Mutating an antibody Fv against a PadR family regulator

The target is a DNA-binding PadR family transcriptional regulator from Polymorphobacter multimanifer: MRSRKPSPQTVRVLAALLARAADWRYGYELTKEIGLPSGTLYPVLMRLADQGLLDAEWRASDRPGAPPRHAYRLSRTGVAFALASVDAAAATNTLPGATLA

The starting Fv, numbered sequentially along each chain: VH: QVQLQQSGAELMKPGASVKISCKATGYTYKYAFNEWVKQRPGHGLEWIGEIIISAGYIHYNEKFKGKATFTADKSSNTAYMQLSSLTSEDSAVYYCARLDFSKPDTTLYWGQGTSVTVSS VL: DIKMTQSPSSMYASLGERVTITCKASQDINDLLNWFQQKPGKSPKTLIYRADNLHDGVPSRFSGSGSGQDYSLTISSLEYEDMGIYYCLQGHPTPSTFGSGTKLEIK

All structures and binding effects here are model predictions, and experiments might show otherwise.

Step 1. Problem: What does heavy Tyr31→His/Phe33→Tyr/Leu108→Met with light Thr94→Asn do to the starting design? Solution: Predicted affinity decreases sharply, and no reliable pose emerges. Originally, heavy Tyr31 lies against target Ala80, Leu83 and Ala84 and hydrogen-bonds to Asp87. Heavy Phe33 touches target Arg76 and Val79, and light Thr94 also meets Arg76. More polar side chains may suit these surfaces poorly, but no single mutation can be blamed.

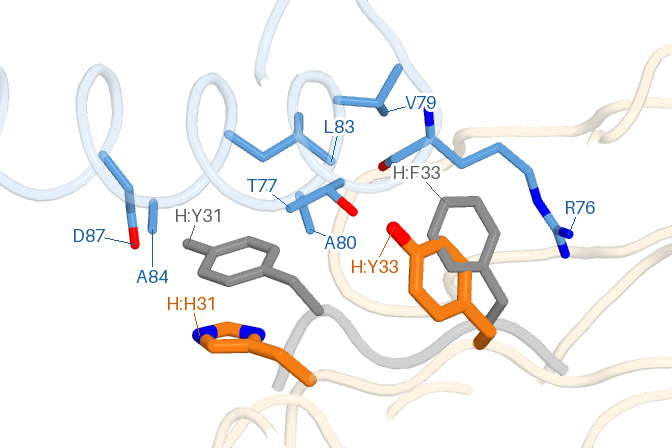
Heavy Tyr31→His/Phe33→Tyr on the earlier pose near target Arg76, Val79, Leu83 and Asp87, with old side chains gray, new ones orange and target residues blue. Each close-up shows one of several predicted models, with close polar atoms joined by dashes; the description keeps to bonds found in a majority of the models.

Step 2. Problem: How does heavy Tyr31→Phe/Glu50→Arg/Leu99→Phe with light Gly91→Asp fare? Solution: It is predicted to bind far worse, and cannot be placed with confidence. Heavy Glu50 normally forms a salt bridge with target Arg76, so arginine there plausibly turns attraction into repulsion. Heavy Phe31 also lacks a hydroxyl to offer target Asp87.

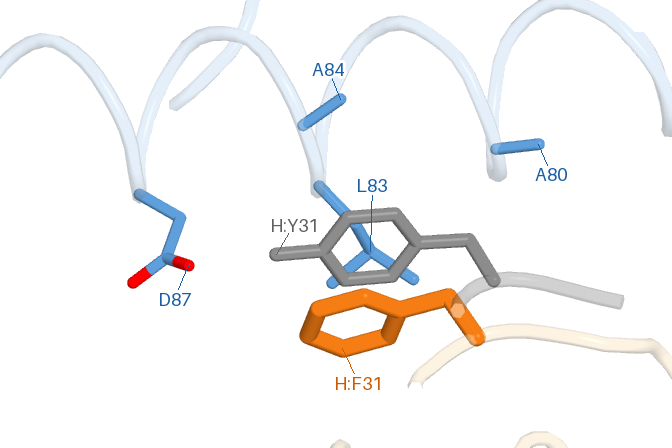
Heavy Tyr31→Phe on the earlier pose, beside target Ala80, Leu83, Ala84 and Asp87.

Step 3. Problem: What follows from heavy Phe33→Ser/Leu99→Lys with light Gly91→Leu? Solution: The mutations are predicted to destabilize the complex greatly. Without a trustworthy pose, we reason from the old contacts: serine cannot fill the space of heavy Phe33, and lysine puts positive charge where heavy Leu99 grazes target Arg76.

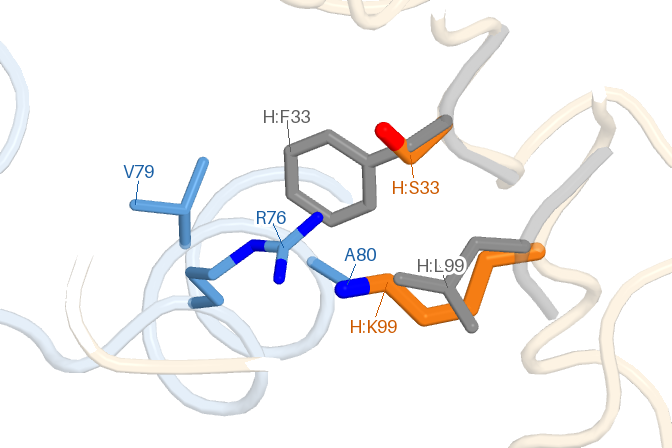
Heavy Phe33→Ser/Leu99→Lys on the earlier pose, near target Arg76, Val79 and Ala80.

Step 4. Problem: What about heavy Glu35→Asp/Glu50→Gln/Lys103→Trp? Solution: The variant underperforms badly in silico and finds no convincing pose. Both heavy glutamates pair with target Arg76; shortening one and neutralizing the other probably loosens that hold. Heavy Lys103 has no stable contact to lose, though tryptophan adds bulk.

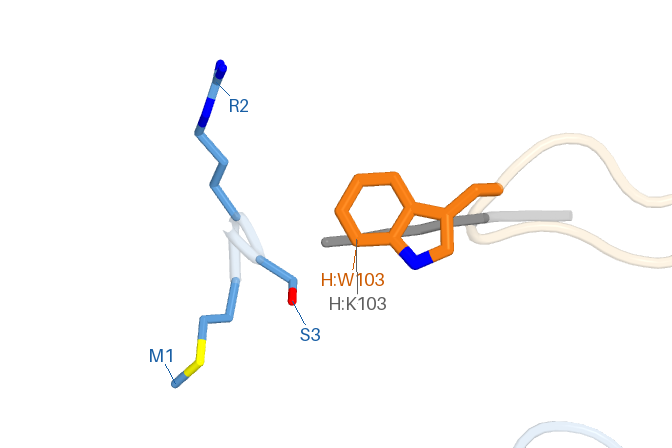
Heavy Lys103→Trp on the earlier pose, near target Met1, Arg2 and Ser3.

Step 5. Problem: Where does heavy Tyr57→Ser/Phe101→Trp with light Gly91→Leu take us? Solution: Predicted affinity is about unchanged, so the starting Fv remains the working design. In a shifted pose, heavy Ser57 keeps target Ala21 but loses Val79, while heavy Trp101 keeps Arg76 and trades Thr77 for Ala80. Light 91 still hydrogen-bonds to Arg76 through its backbone, which leucine can do as well as glycine. New contacts from heavy Phe33 and His59 may offset losses at target Leu83.

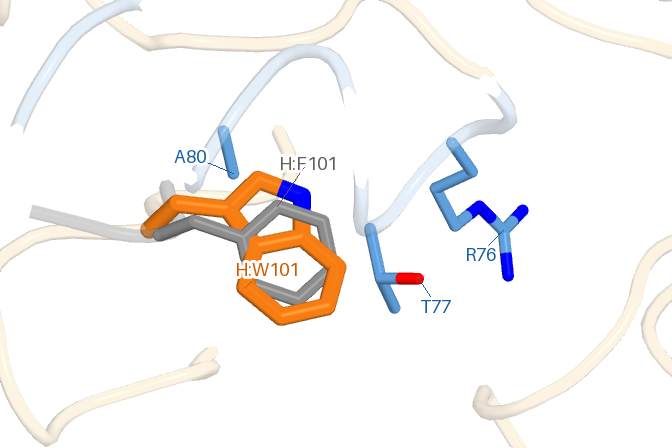
Heavy Phe101→Trp near target Arg76, Thr77 and Ala80, with the old binder laid onto the new pose.

Step 6. Problem: What happens with heavy Phe33→Tyr/Ala55→Leu/Lys103→Tyr and light His92→Arg? Solution: This is predicted to weaken binding greatly, leaving the pose uncertain. Heavy Tyr33 recurs from step 1, suggesting that its hydroxyl fits poorly near target Arg76 and Val79. Enlarging heavy Ala55 against target Leu83, or either remaining mutation, could also contribute.

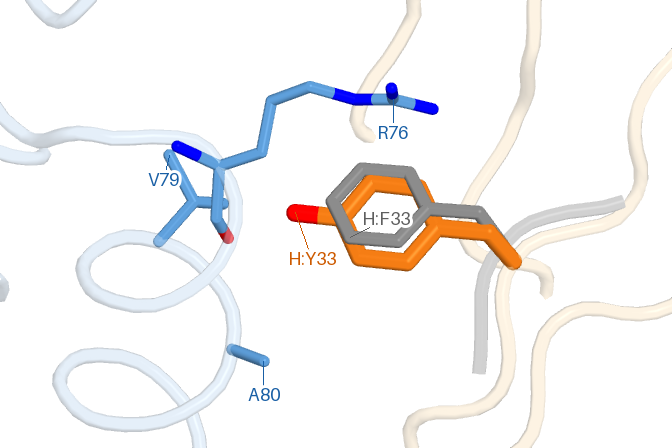
Heavy Phe33→Tyr on the earlier pose, beside target Arg76, Val79 and Ala80.

Step 7. Problem: How does the complex respond to heavy Tyr29→Ala/Lys30→Glu/Tyr31→Ser/Phe101→Gly? Solution: Predicted affinity decreases steeply, with no dependable pose. Heavy Lys30 forms a salt bridge with target Asp87, which glutamate would likely repel. Three aromatic rings also disappear, including heavy Phe101 from against target Arg76 and Thr77.

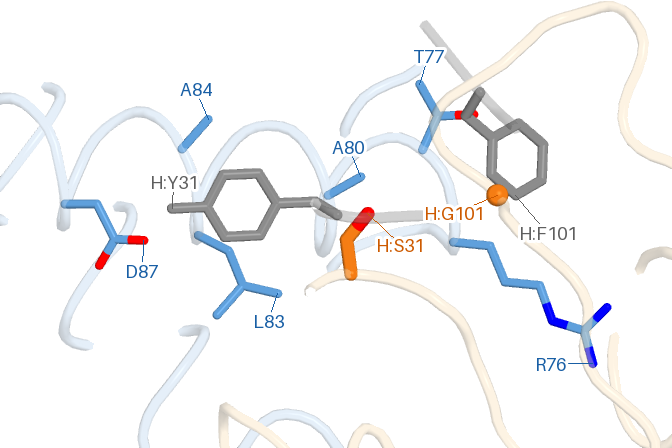
Heavy Tyr31→Ser/Phe101→Gly with target Arg76, Thr77, Leu83 and Asp87.

Step 8. Problem: What is the effect of heavy Tyr29→His/Tyr57→His/Leu99→Ile? Solution: The variant performs about level in silico and is not kept. Heavy His57 holds target Val79 but releases Ala21, while heavy 29 and 99 lose only glancing contacts. These contacts appear dispensable.

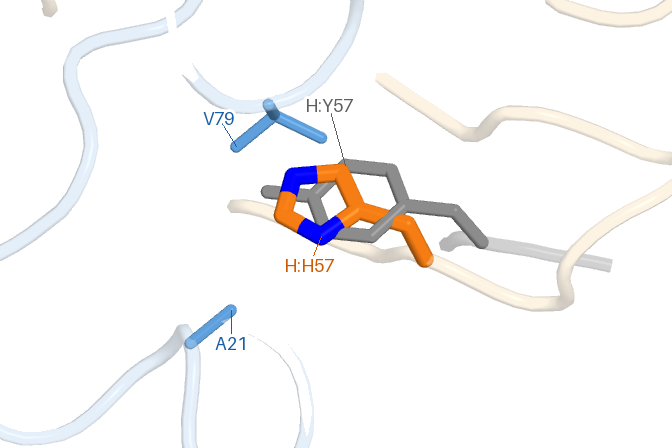
Heavy Tyr57→His beside target Ala21 and Val79.

Step 9. Problem: What should we expect from heavy Phe101→Trp/Lys103→Arg with light Ser96→Arg? Solution: It is predicted to bind much worse, and no pose is credible. Light Ser96 hydrogen-bonds to target Arg76, where another arginine could bring crowding and repulsion. Since heavy Trp101 is tolerated in step 5 and heavy 103 keeps its charge, light Arg96 is the likeliest cause.

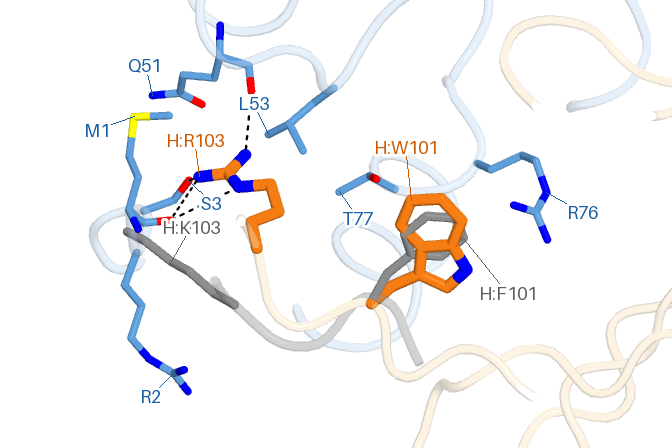
Heavy Phe101→Trp/Lys103→Arg with target Met1, Arg2, Arg76 and Thr77.

Step 10. Problem: What comes of heavy Tyr57→Leu/Lys103→Leu with light Gly91→Leu? Solution: Predicted affinity increases, and this becomes the working design. Heavy Leu57 adds target Ala22 to Ala21 and Val79, and heavy Leu103 gains a contact with Phe81. Light Leu91 retains its backbone bond to Arg76. As the pose shifts, target Ala80 passes from heavy Tyr31 to Phe33, and heavy Ile52 leaves Leu83. Broader nonpolar packing plausibly explains the gain, though neither heavy leucine is tested alone.

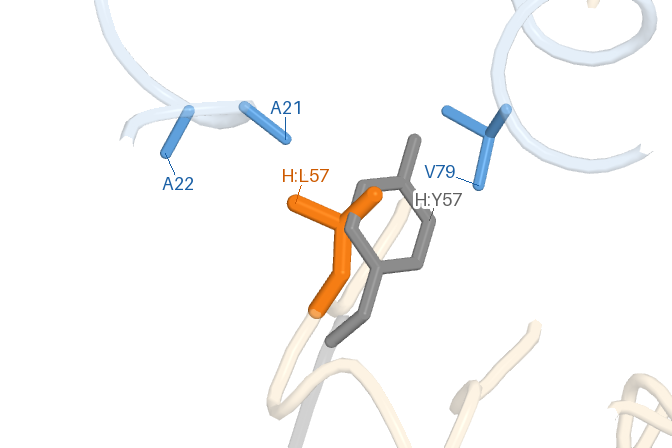
Heavy Tyr57→Leu near target Ala21, Ala22 and Val79, with the old binder laid onto the new pose.

Step 11. Problem: What does heavy Tyr31→Asn/Ala55→Ile/Pro104→Glu with light His92→Leu do to that design? Solution: It is predicted to strengthen binding, and all four mutations join the working design. Heavy Asn31 preserves the hydrogen bond to target Asp87 and the contact with Leu83, so a ring is unnecessary here. Heavy Ile55 offers Leu83 more hydrocarbon than alanine does. Heavy Glu104 has no lasting contact, and light Leu92 only brushes target Arg76 and Thr77. The contacts change too little to explain the gain.

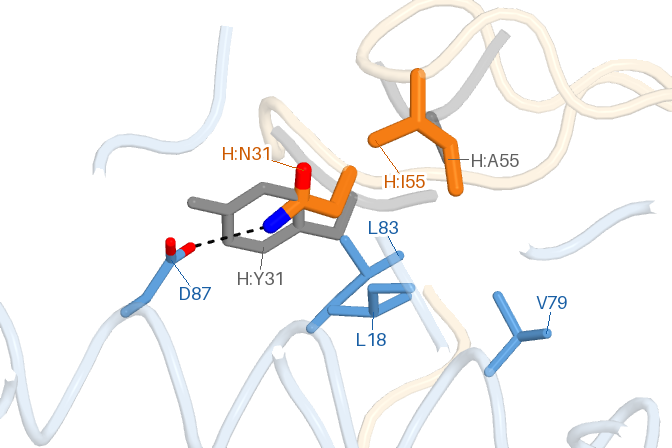
Heavy Tyr31→Asn/Ala55→Ile with target Leu18, Val79, Leu83 and Asp87.

Step 12. Problem: How does heavy Ser54→Val with light Leu32→Phe/Thr94→Tyr compare? Solution: Predicted affinity holds roughly steady, and the working design stays. Heavy Val54 reaches target Leu83, light Phe32 settles against Thr77, and light Tyr94 still meets Arg76. However, heavy Asn31 loses both Leu83 and its bond to Asp87, and heavy Phe33 trades Val79 for Leu83. Gains and losses may cancel.

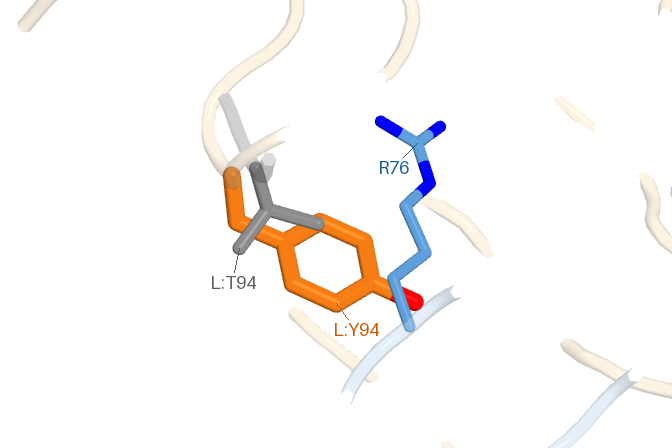
Light Thr94→Tyr beside target Arg76.

Step 13. Problem: What results from heavy Glu35→Asp/Phe101→Leu with light Leu92→Gln? Solution: The variant underperforms the working design in silico and is set aside. Yet heavy Asp35 keeps the salt bridge to target Arg76, and heavy Leu101 adds Thr77 to Arg76 and Ala80. Light Gln92 hydrogen-bonds to target Ser75, Thr77 and the backbone of Gly52, Arg76 and Thr77. These contacts do not explain the loss; burying polar groups may cost more than the new bonds repay.

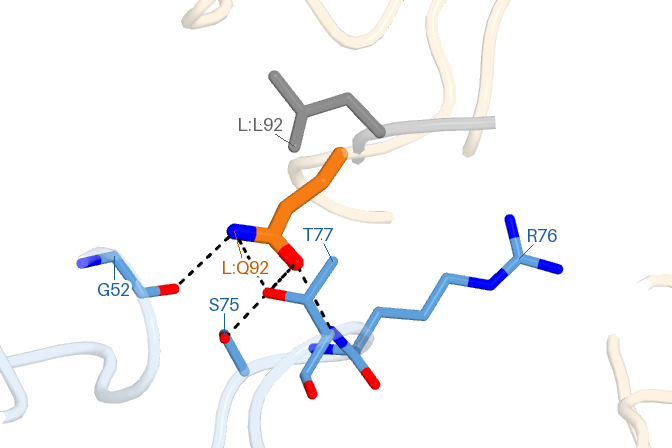
Light Leu92→Gln with target Gly52, Ser75, Arg76 and Thr77.

Step 14. Problem: What do we get from heavy Phe33→Ser/Leu103→Thr with light Leu92→Phe? Solution: A large decrease in predicted affinity. Heavy Ser33 gives up target Val79 and Ala80, heavy Thr103 gives up Phe81, and heavy Phe101 slips off Arg76. Light Phe92 gains packing against target Gly52 and Thr77, apparently too little to replace the lost hydrophobic surface.

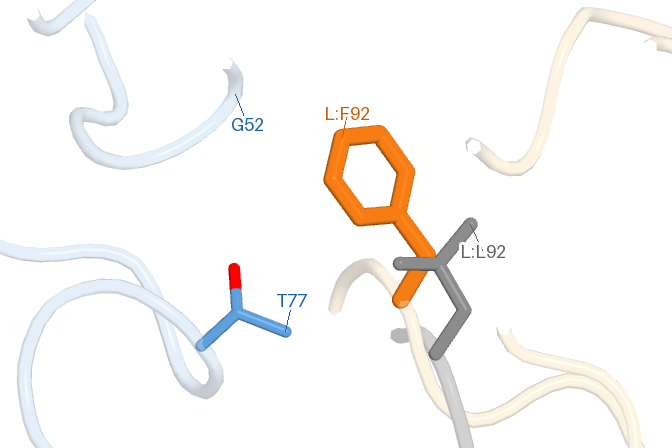
Light Leu92→Phe beside target Gly52 and Thr77.

Step 15. Problem: How does heavy Phe33→Ile/Glu35→Asn/Ile55→Leu turn out? Solution: It is predicted to destabilize the complex severely. Neutral heavy Asn35 cannot form the salt bridge and only skims target Arg76. Heavy Ile33 moves from Val79 and Ala80 to Arg76, while heavy Leu55 leaves Leu83 for Ala21 and Val79. Heavy Leu57 loses Ala21 and Ala22, and heavy Asn31 loses its bond to Asp87. New contacts elsewhere seem unable to compensate.

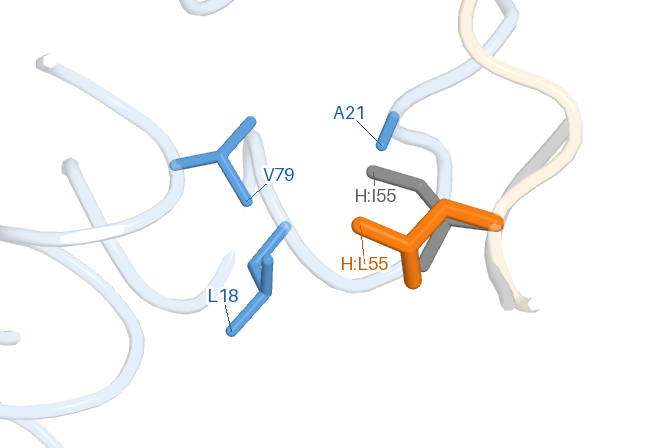
Heavy Ile55→Leu near target Leu18, Ala21 and Val79, with the old binder laid onto the new pose.

The best design overall, from step 11, carries heavy Tyr31→Asn/Ala55→Ile/Tyr57→Leu/Lys103→Leu/Pro104→Glu and light Gly91→Leu/His92→Leu. It is predicted to bind far better than the start, with a confidently modelled interface.

Its sequence: VH: QVQLQQSGAELMKPGASVKISCKATGYTYKNAFNEWVKQRPGHGLEWIGEIIISIGLIHYNEKFKGKATFTADKSSNTAYMQLSSLTSEDSAVYYCARLDFSLEDTTLYWGQGTSVTVSS VL: DIKMTQSPSSMYASLGERVTITCKASQDINDLLNWFQQKPGKSPKTLIYRADNLHDGVPSRFSGSGSGQDYSLTISSLEYEDMGIYYCLQLLPTPSTFGSGTKLEIK

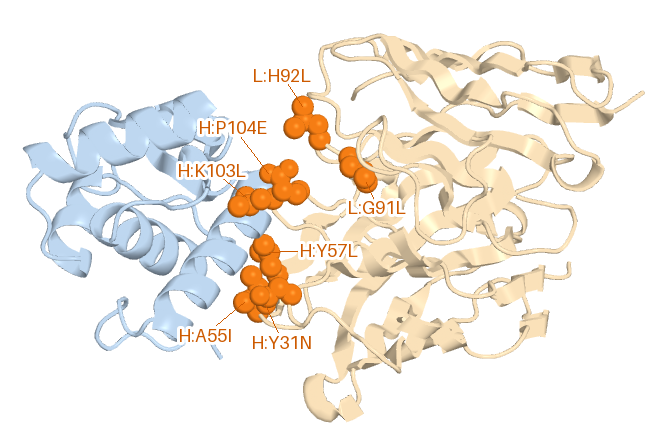
The whole final complex, with the target pale blue, the binder pale orange and side chains that differ from the start as orange spheres.

What does this target want? The predictions favor surrounding target Arg76 with acidic heavy Glu35 and Glu50, hydrogen bonds from light Ser96 and the light 91 backbone, and packing from heavy Phe101 and light Thr94. For target Asp87, they favor positive heavy Lys30 and a hydrogen-bond donor such as heavy Asn31.

The nonpolar surface suits hydrophobic side chains: heavy Phe33 on target Val79 and Ala80, Ile55 on Leu83, Leu57 on Ala21, Ala22 and Val79, and Leu103 on Phe81.

Although no mutation is tested alone, the predictions argue against replacing heavy Phe33, neutralizing either glutamate, or placing like charges beside target Arg76 or Asp87. They also give no reason to collect extra hydrogen bonds for their own sake.